# Shaping a minibinder for the molybdopterin synthase sulfur carrier subunit

The target is a eukaryotic molybdopterin synthase sulfur carrier subunit.

Target sequence: MGDAADSGAAAGGGPARGGKRTVTVKVLYFARSREVSGRALETWRLEEGATTKDLEEKLVHKYEGLKELTGVCAWAVNEEYVDDSQVLADGDEVAIIPPISGG

Starting binder: PSSDERAEEMVRRALRLLRGNGYDPEVTERILRELRERAEEYGIPPRYVYRLYAREVERALRQ

All structures and outcomes here are computed predictions, not measurements.

## 1. R38→M + R47→A + R55→F

Against the starting design, this mutant loses on predicted affinity. Binder M38 settles against target I100, which arginine only grazed, and F55 keeps the packing on target Y81. A47 gives up both packing and a salt bridge with target E79, although binder R59 gains a bridge to target D83 and binder Y48 reaches target L28 and F30. The contacts single out no culprit, and the starting sequence remains the working design.

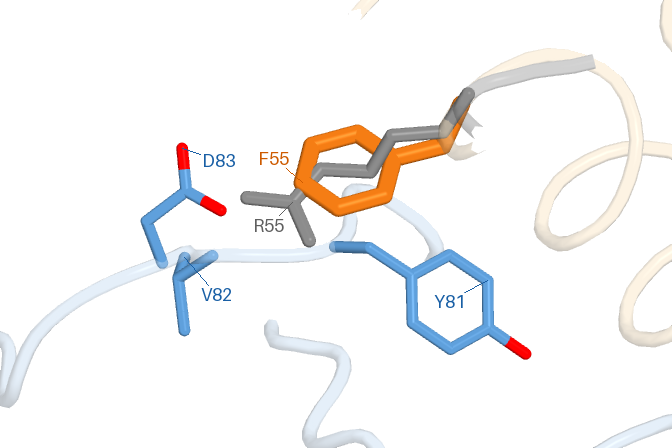
R55→F near target Y81, V82 and D83, with the old side chain gray, the new one orange and target residues blue. Only one of the repeated predictions is pictured each time, with dashes for its possible hydrogen bonds; the discussion ignores those that don't recur across predictions.

## 2. R13→E + R47→S + E56→Q

For this mutant, computed binding is about steady. Binder position 13 makes no lasting contact either way. S47 lets go of target E79, but the pose shifts: binder R51 bridges to E79, and Q56 meets target Y81. Binder Y48 trades several contacts for target F30, while Y42 hydrogen-bonds to the backbone of target P99. The R47 bridge thus seems replaceable here. The swaps are not kept.

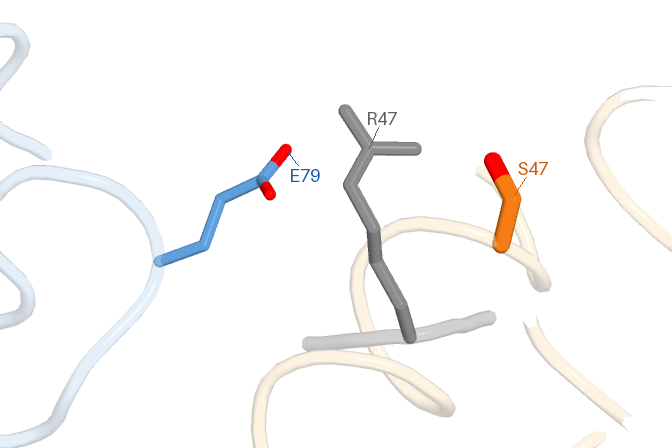
R47→S beside target E79.

## 3. Y42→V + R47→K + Y53→M

Applied to the working design, these swaps disfavor predicted binding. K47 preserves the salt bridge to target E79, so the losses probably lie elsewhere. Binder Y42, in the second helix, packed on target A31 and P98 and shared a backbone hydrogen bond with A31, which valine merely brushes. Target I100 loses contact with binder positions 52 and 53, and target F30 exchanges binder I44 for Y48.

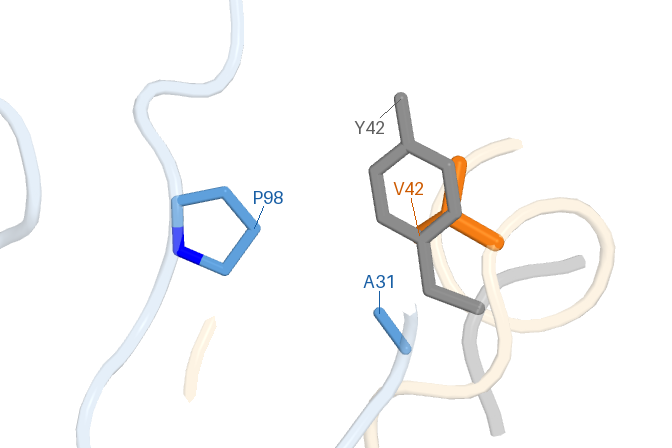
Y42→V near target A31 and P98.

## 4. Y48→L + L52→Y + R55→W

Once these swaps are in the third helix, predicted affinity is higher. Binder L48 gives up target A76, A95 and I97 and picks up F30, retaining E79 and the backbone hydrogen bond to Y81. Y52 adds target I97 and P99 to the A74, Y81 and I100 that leucine covered. W55 extends from target Y81 to V82 and D83, and binder R59 and R62 form salt bridges with D83.

Broad aromatic rings plausibly suit this largely nonpolar surface, though no swap can be credited alone. This mutant becomes the working design.

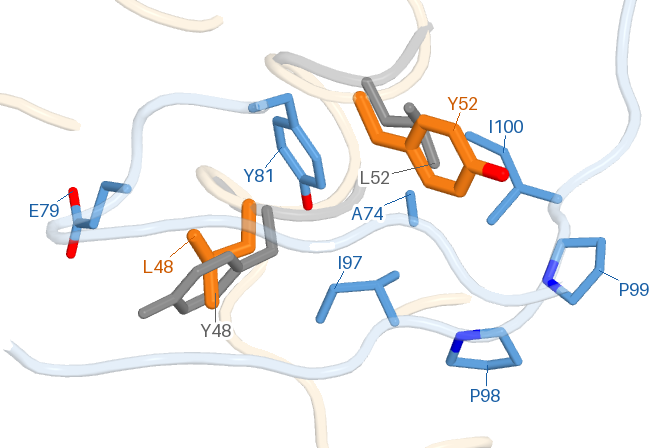
L52→Y and Y48→L with target A74, E79, Y81 and I97 through I100.

## 5. R38→K + I44→L + R47→Q

Compared with the new working design, this mutant is predicted to bind far more weakly. No reliable complex emerges, so only the former contacts can guide an explanation. Binder I44, in the loop before the third helix, rested on target F30, I97 and P98, where leucine's different branching may fit poorly. Q47 lacks the charge that paired with target E79, while binder R38 had only skimmed target I100.

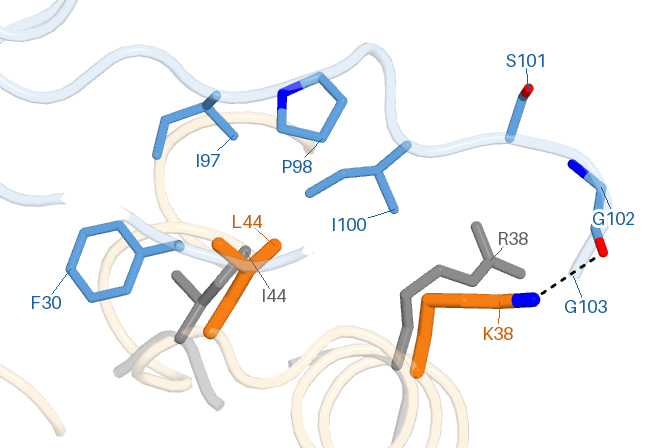
I44→L and R38→K near target F30, I97, P98 and I100 through G103.

## 6. R19→I + R38→N + W55→M

These swaps appear to leave modelled affinity much lower, with no dependable pose. Binder R19 and R38 had little or no contact with the target, whereas W55 spread over target Y81, V82 and D83. Exchanging its rigid ring for flexible methionine is the most visible suspect, though the other swaps could disturb the binder's own structure.

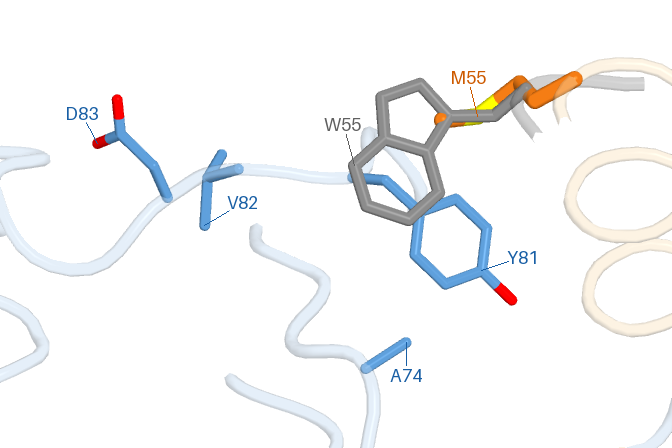
W55→M near target A74, Y81, V82 and D83.

## 7. I44→W + R51→W + Y53→I

Against the working design, this mutant loses heavily on predicted affinity, and its placement is uncertain. Tryptophan may be too bulky for binder I44's seat on target F30, I97 and P98. At binder position 51, it replaces an arginine that hydrogen-bonded to the backbone of target E79, bridged to E80 and packed on Y81. A ring could mimic the packing but not the charge. Binder Y53 has no steady target contact to lose in this working design.

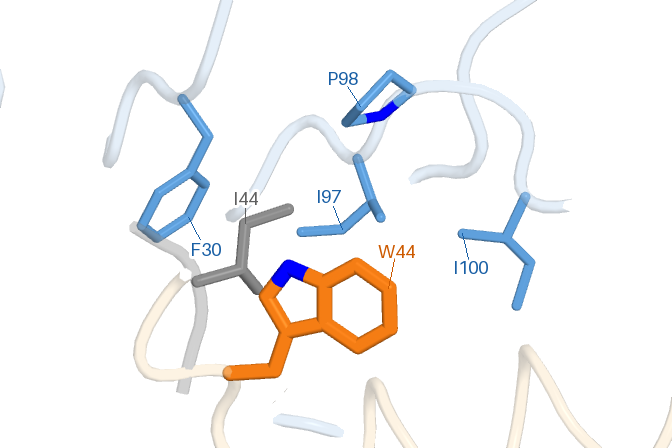
I44→W near target F30, I97, P98 and I100, with the mutant laid onto the earlier design's pose.

## 8. G43→Y + I44→V + R62→W

For this mutant, expected binding is much lower, and no trustworthy pose is found. Binder G43 lies in the loop, just touching target F30, and may allow a turn that tyrosine resists. Valine shortens the neighboring nonpolar contact, and W62 cannot retain the salt bridge to target D83. Any of these could contribute.

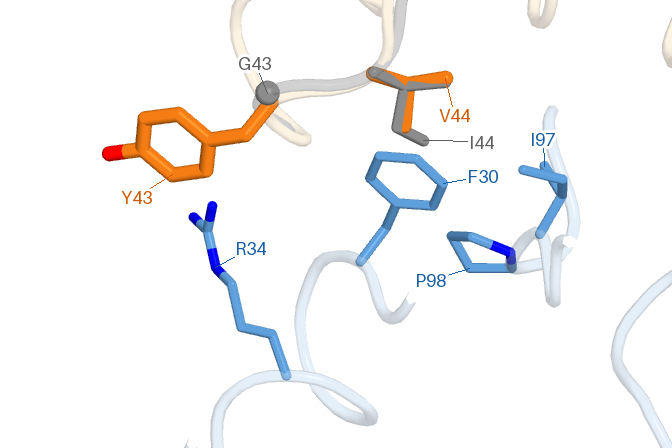
I44→V and G43→Y near target F30, R34, I97 and P98, superimposed on the earlier design's pose.

## 9. R38→F + G43→E + Y52→H

In the working design, these swaps strongly disfavor computed binding. There are gains: binder F38 packs on target P98 and I100, E43 bridges to target R34, and L48 reaches target I97. However, H52 keeps target A74, Y81 and I100 while losing I97 and P99, and binder Y42 leaves target P98. New peripheral contacts may be poor compensation for a smaller, more polar ring at the center.

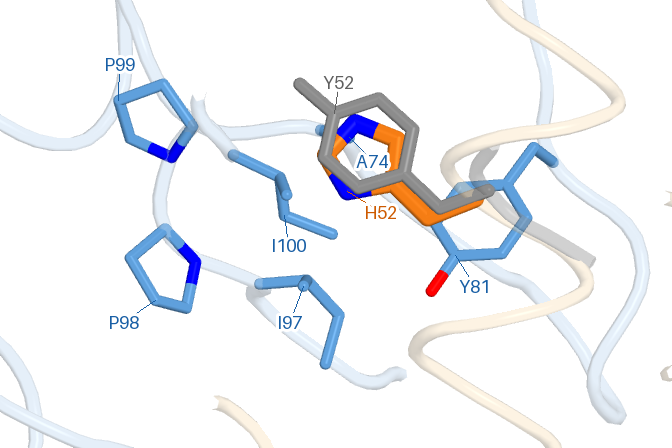
Y52→H with target A74, Y81 and I97 through I100.

## 10. R19→Q + L48→I + Y52→L

With these swaps in place, predicted affinity is far lower. Binder position 19 stays clear of the target. I48 keeps the backbone hydrogen bond to target Y81 but trades F30 and E79 for I97, and L52 falls short of target P99. Binder R51 also leaves target Y81, and R62 loses its bridge to D83. Changing these central shapes seems to unsettle contacts along the helix.

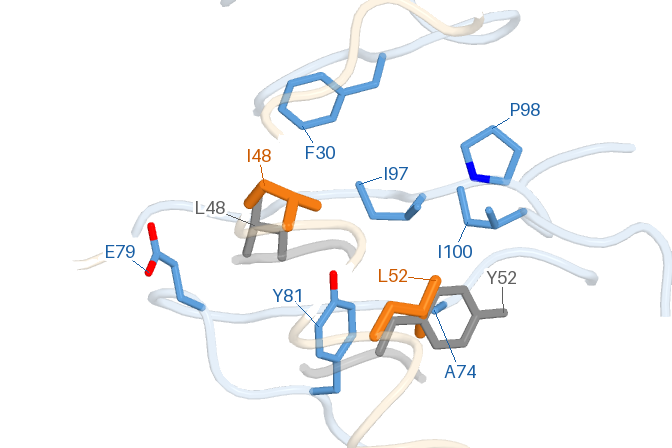
Y52→L and L48→I with target F30, A74, E79, Y81, I97, P98 and I100.

## 11. I44→P + L48→F + Y52→N

This mutant is expected to bind far more weakly than the working design, and it has no convincing pose. Proline constrains the binder loop beside target F30, phenylalanine adds bulk near target E79, and small, polar asparagine is unlikely to cover target A74, Y81 and I100 as tyrosine did. With several central positions altered, blame cannot be apportioned.

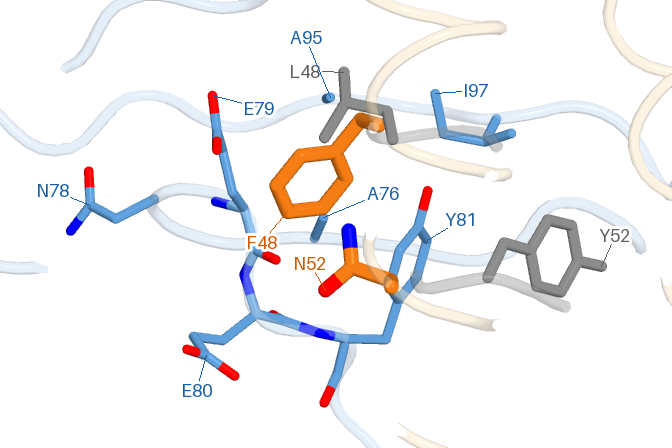
L48→F and Y52→N near target A76, N78 through Y81, A95 and I97, overlaid on the earlier design's pose.

## 12. P45→L + R47→Q + R51→E

It would seem that these swaps leave predicted affinity much lower. No binding arrangement is settled, but the charges suggest a reason. Binder R47 and R51 paired with target E79 and E80; the first partner is now neutral and the second negative, inviting repulsion. L45 also replaces the rigid loop proline that leaned on target F30.

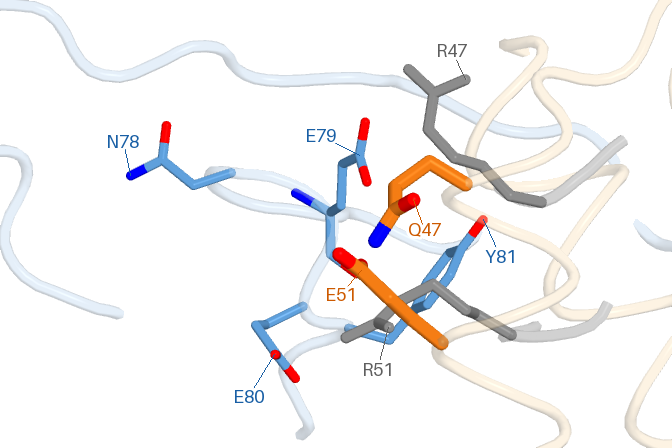
R51→E and R47→Q near target N78 through Y81, with the mutant placed on the earlier design's pose.

## 13. R19→I + G43→N + R47→L

Against the working design, this mutant loses by a wide margin in predicted affinity and cannot be placed with confidence. Binder L47 offers target E79 no positive charge. Yet the second mutant tolerated losing that bridge, so the loop swap at 43 or the noncontacting swap at 19 may matter as well.

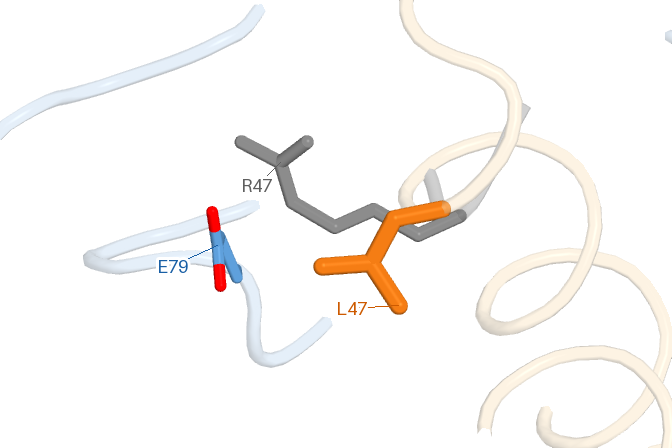
R47→L beside target E79.

## 14. R38→E + R51→Q + Y53→H

For this mutant, modelled binding is far lower, with no reliable pose. Binder Q51 can still donate hydrogen bonds but cannot form a salt bridge with target E80. Binder positions 38 and 53 had little direct contact to lose, although E38 reverses a charge. The result fits a preference for arginine at 51 without isolating it.

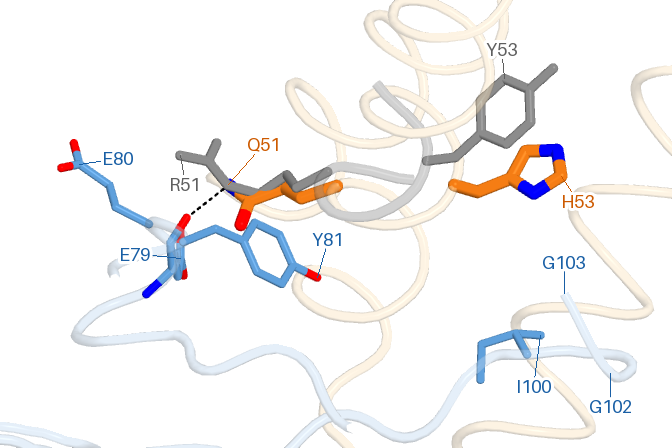
R51→Q and Y53→H near target E79, E80, Y81, I100, G102 and G103.

## 15. R19→E + Y42→F + Y53→F

Applied to the working design, these swaps disfavor predicted binding. Binder F42 packs on target A31 and P98 just as tyrosine did, and positions 19 and 53 have no steady target contact before or after. The contacts do not explain the loss.

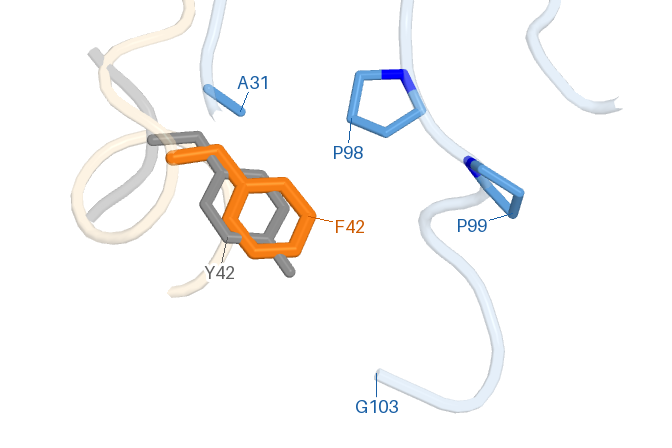
Y42→F with target A31, P98, P99 and G103.

## 16. S3→A + Y42→L + E56→R

Once these swaps are made, computed affinity is higher. Neither binder A3 nor R56 holds a target contact, and L42 only brushes target A31, P98 and I100. The gains appear elsewhere: binder I31 meets target G103, W55 reaches target A74, and Y52 hydrogen-bonds to the backbone of target I100 while releasing I97.

The binder may be seating itself slightly differently, and R56 may suit the target's acidic patch from a distance. Smaller size at 42 is no sufficient explanation, since the valine mutant fared worse. This mutant becomes the working design.

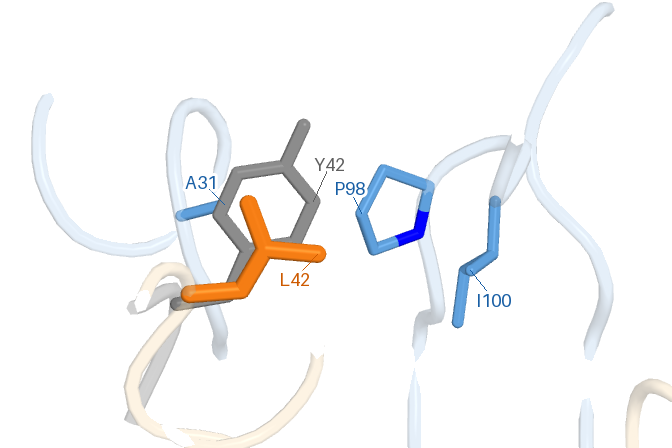
Y42→L near target A31, P98 and I100.

## 17. L48→Y + Y52→L + W55→R

This mutant is predicted to bind much more weakly than the updated working design. It restores the starting residues at these positions. Binder Y48 regains target A76, A95 and I97 but leaves F30, and L52 loses target P99 and the hydrogen bond to I100. R55 bridges to target D83 but misses A74, while binder R62 loses its own bridge and I31 leaves target G103. The reversal supports the value of L48, Y52 and W55 as a set.

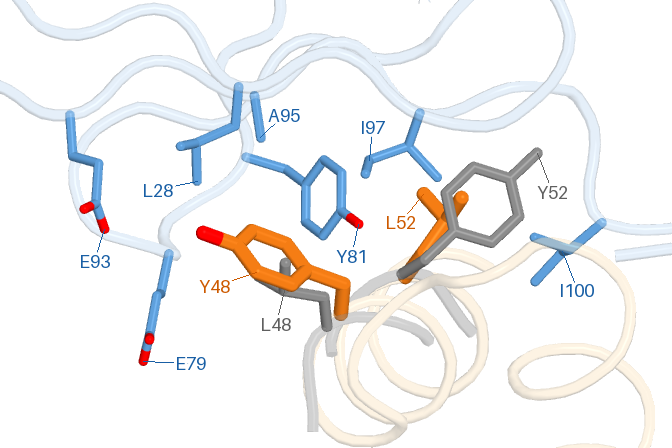
L48→Y and Y52→L with target L28, E79, Y81, E93, A95, I97 and I100.

## 18. L42→A + R47→Q + R62→G

These swaps appear to leave predicted affinity far lower, and no credible pose remains. Q47 and G62 remove the binder's charged partners for target E79 and D83, near opposite ends of the third helix. Glycine may also fray that helix, while A42 shortens a side chain already in faint contact with the target.

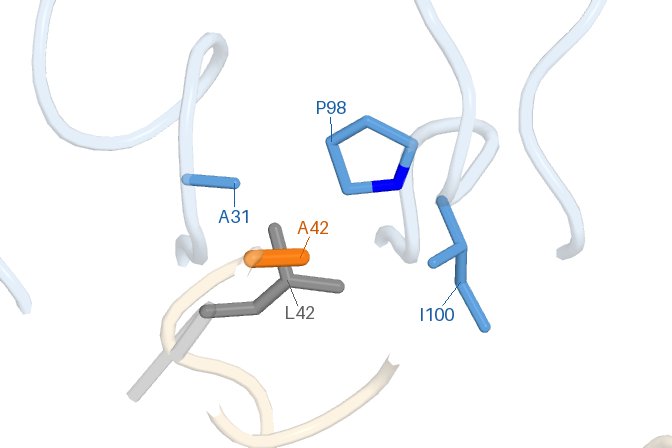
L42→A near target A31, P98 and I100.

## What the target asks of a binder

The best design overall is mutant 16, which carries Y48→L + L52→Y + R55→W together with S3→A + Y42→L + E56→R. It is predicted to bind far better than the start, with a confidently modelled interface.

Final binder: PSADERAEEMVRRALRLLRGNGYDPEVTERILRELRERAEELGIPPRLVYRYYAWRVERALRQ

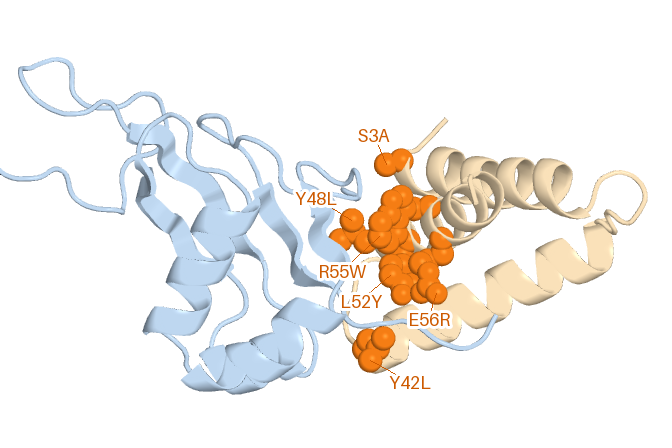
The final complex, with the target pale blue, the binder pale orange and side chains that differ from the start as orange spheres.

The predictions favor an interface carried by the binder's third helix and the preceding loop. At its center, they favor leucine at 48 against target F30 and E79, tyrosine at 52 across target A74, Y81, P99 and I100, and tryptophan at 55 over target A74, Y81 and D83. Compact nonpolar side chains complete the surface: binder I44 on target F30, I97 and P98, P45 on F30, and V49 on I100.

Around this center, the predictions favor positive charge, with binder R47 facing target E79, R51 facing E80, and R59 and R62 facing D83. They disfavor combinations that shrink the rings at 52 or 55, remove the charge at 51, or alter the loop at 43 through 45. Because every mutant combines swaps, these preferences are better supported as a pattern than residue by residue.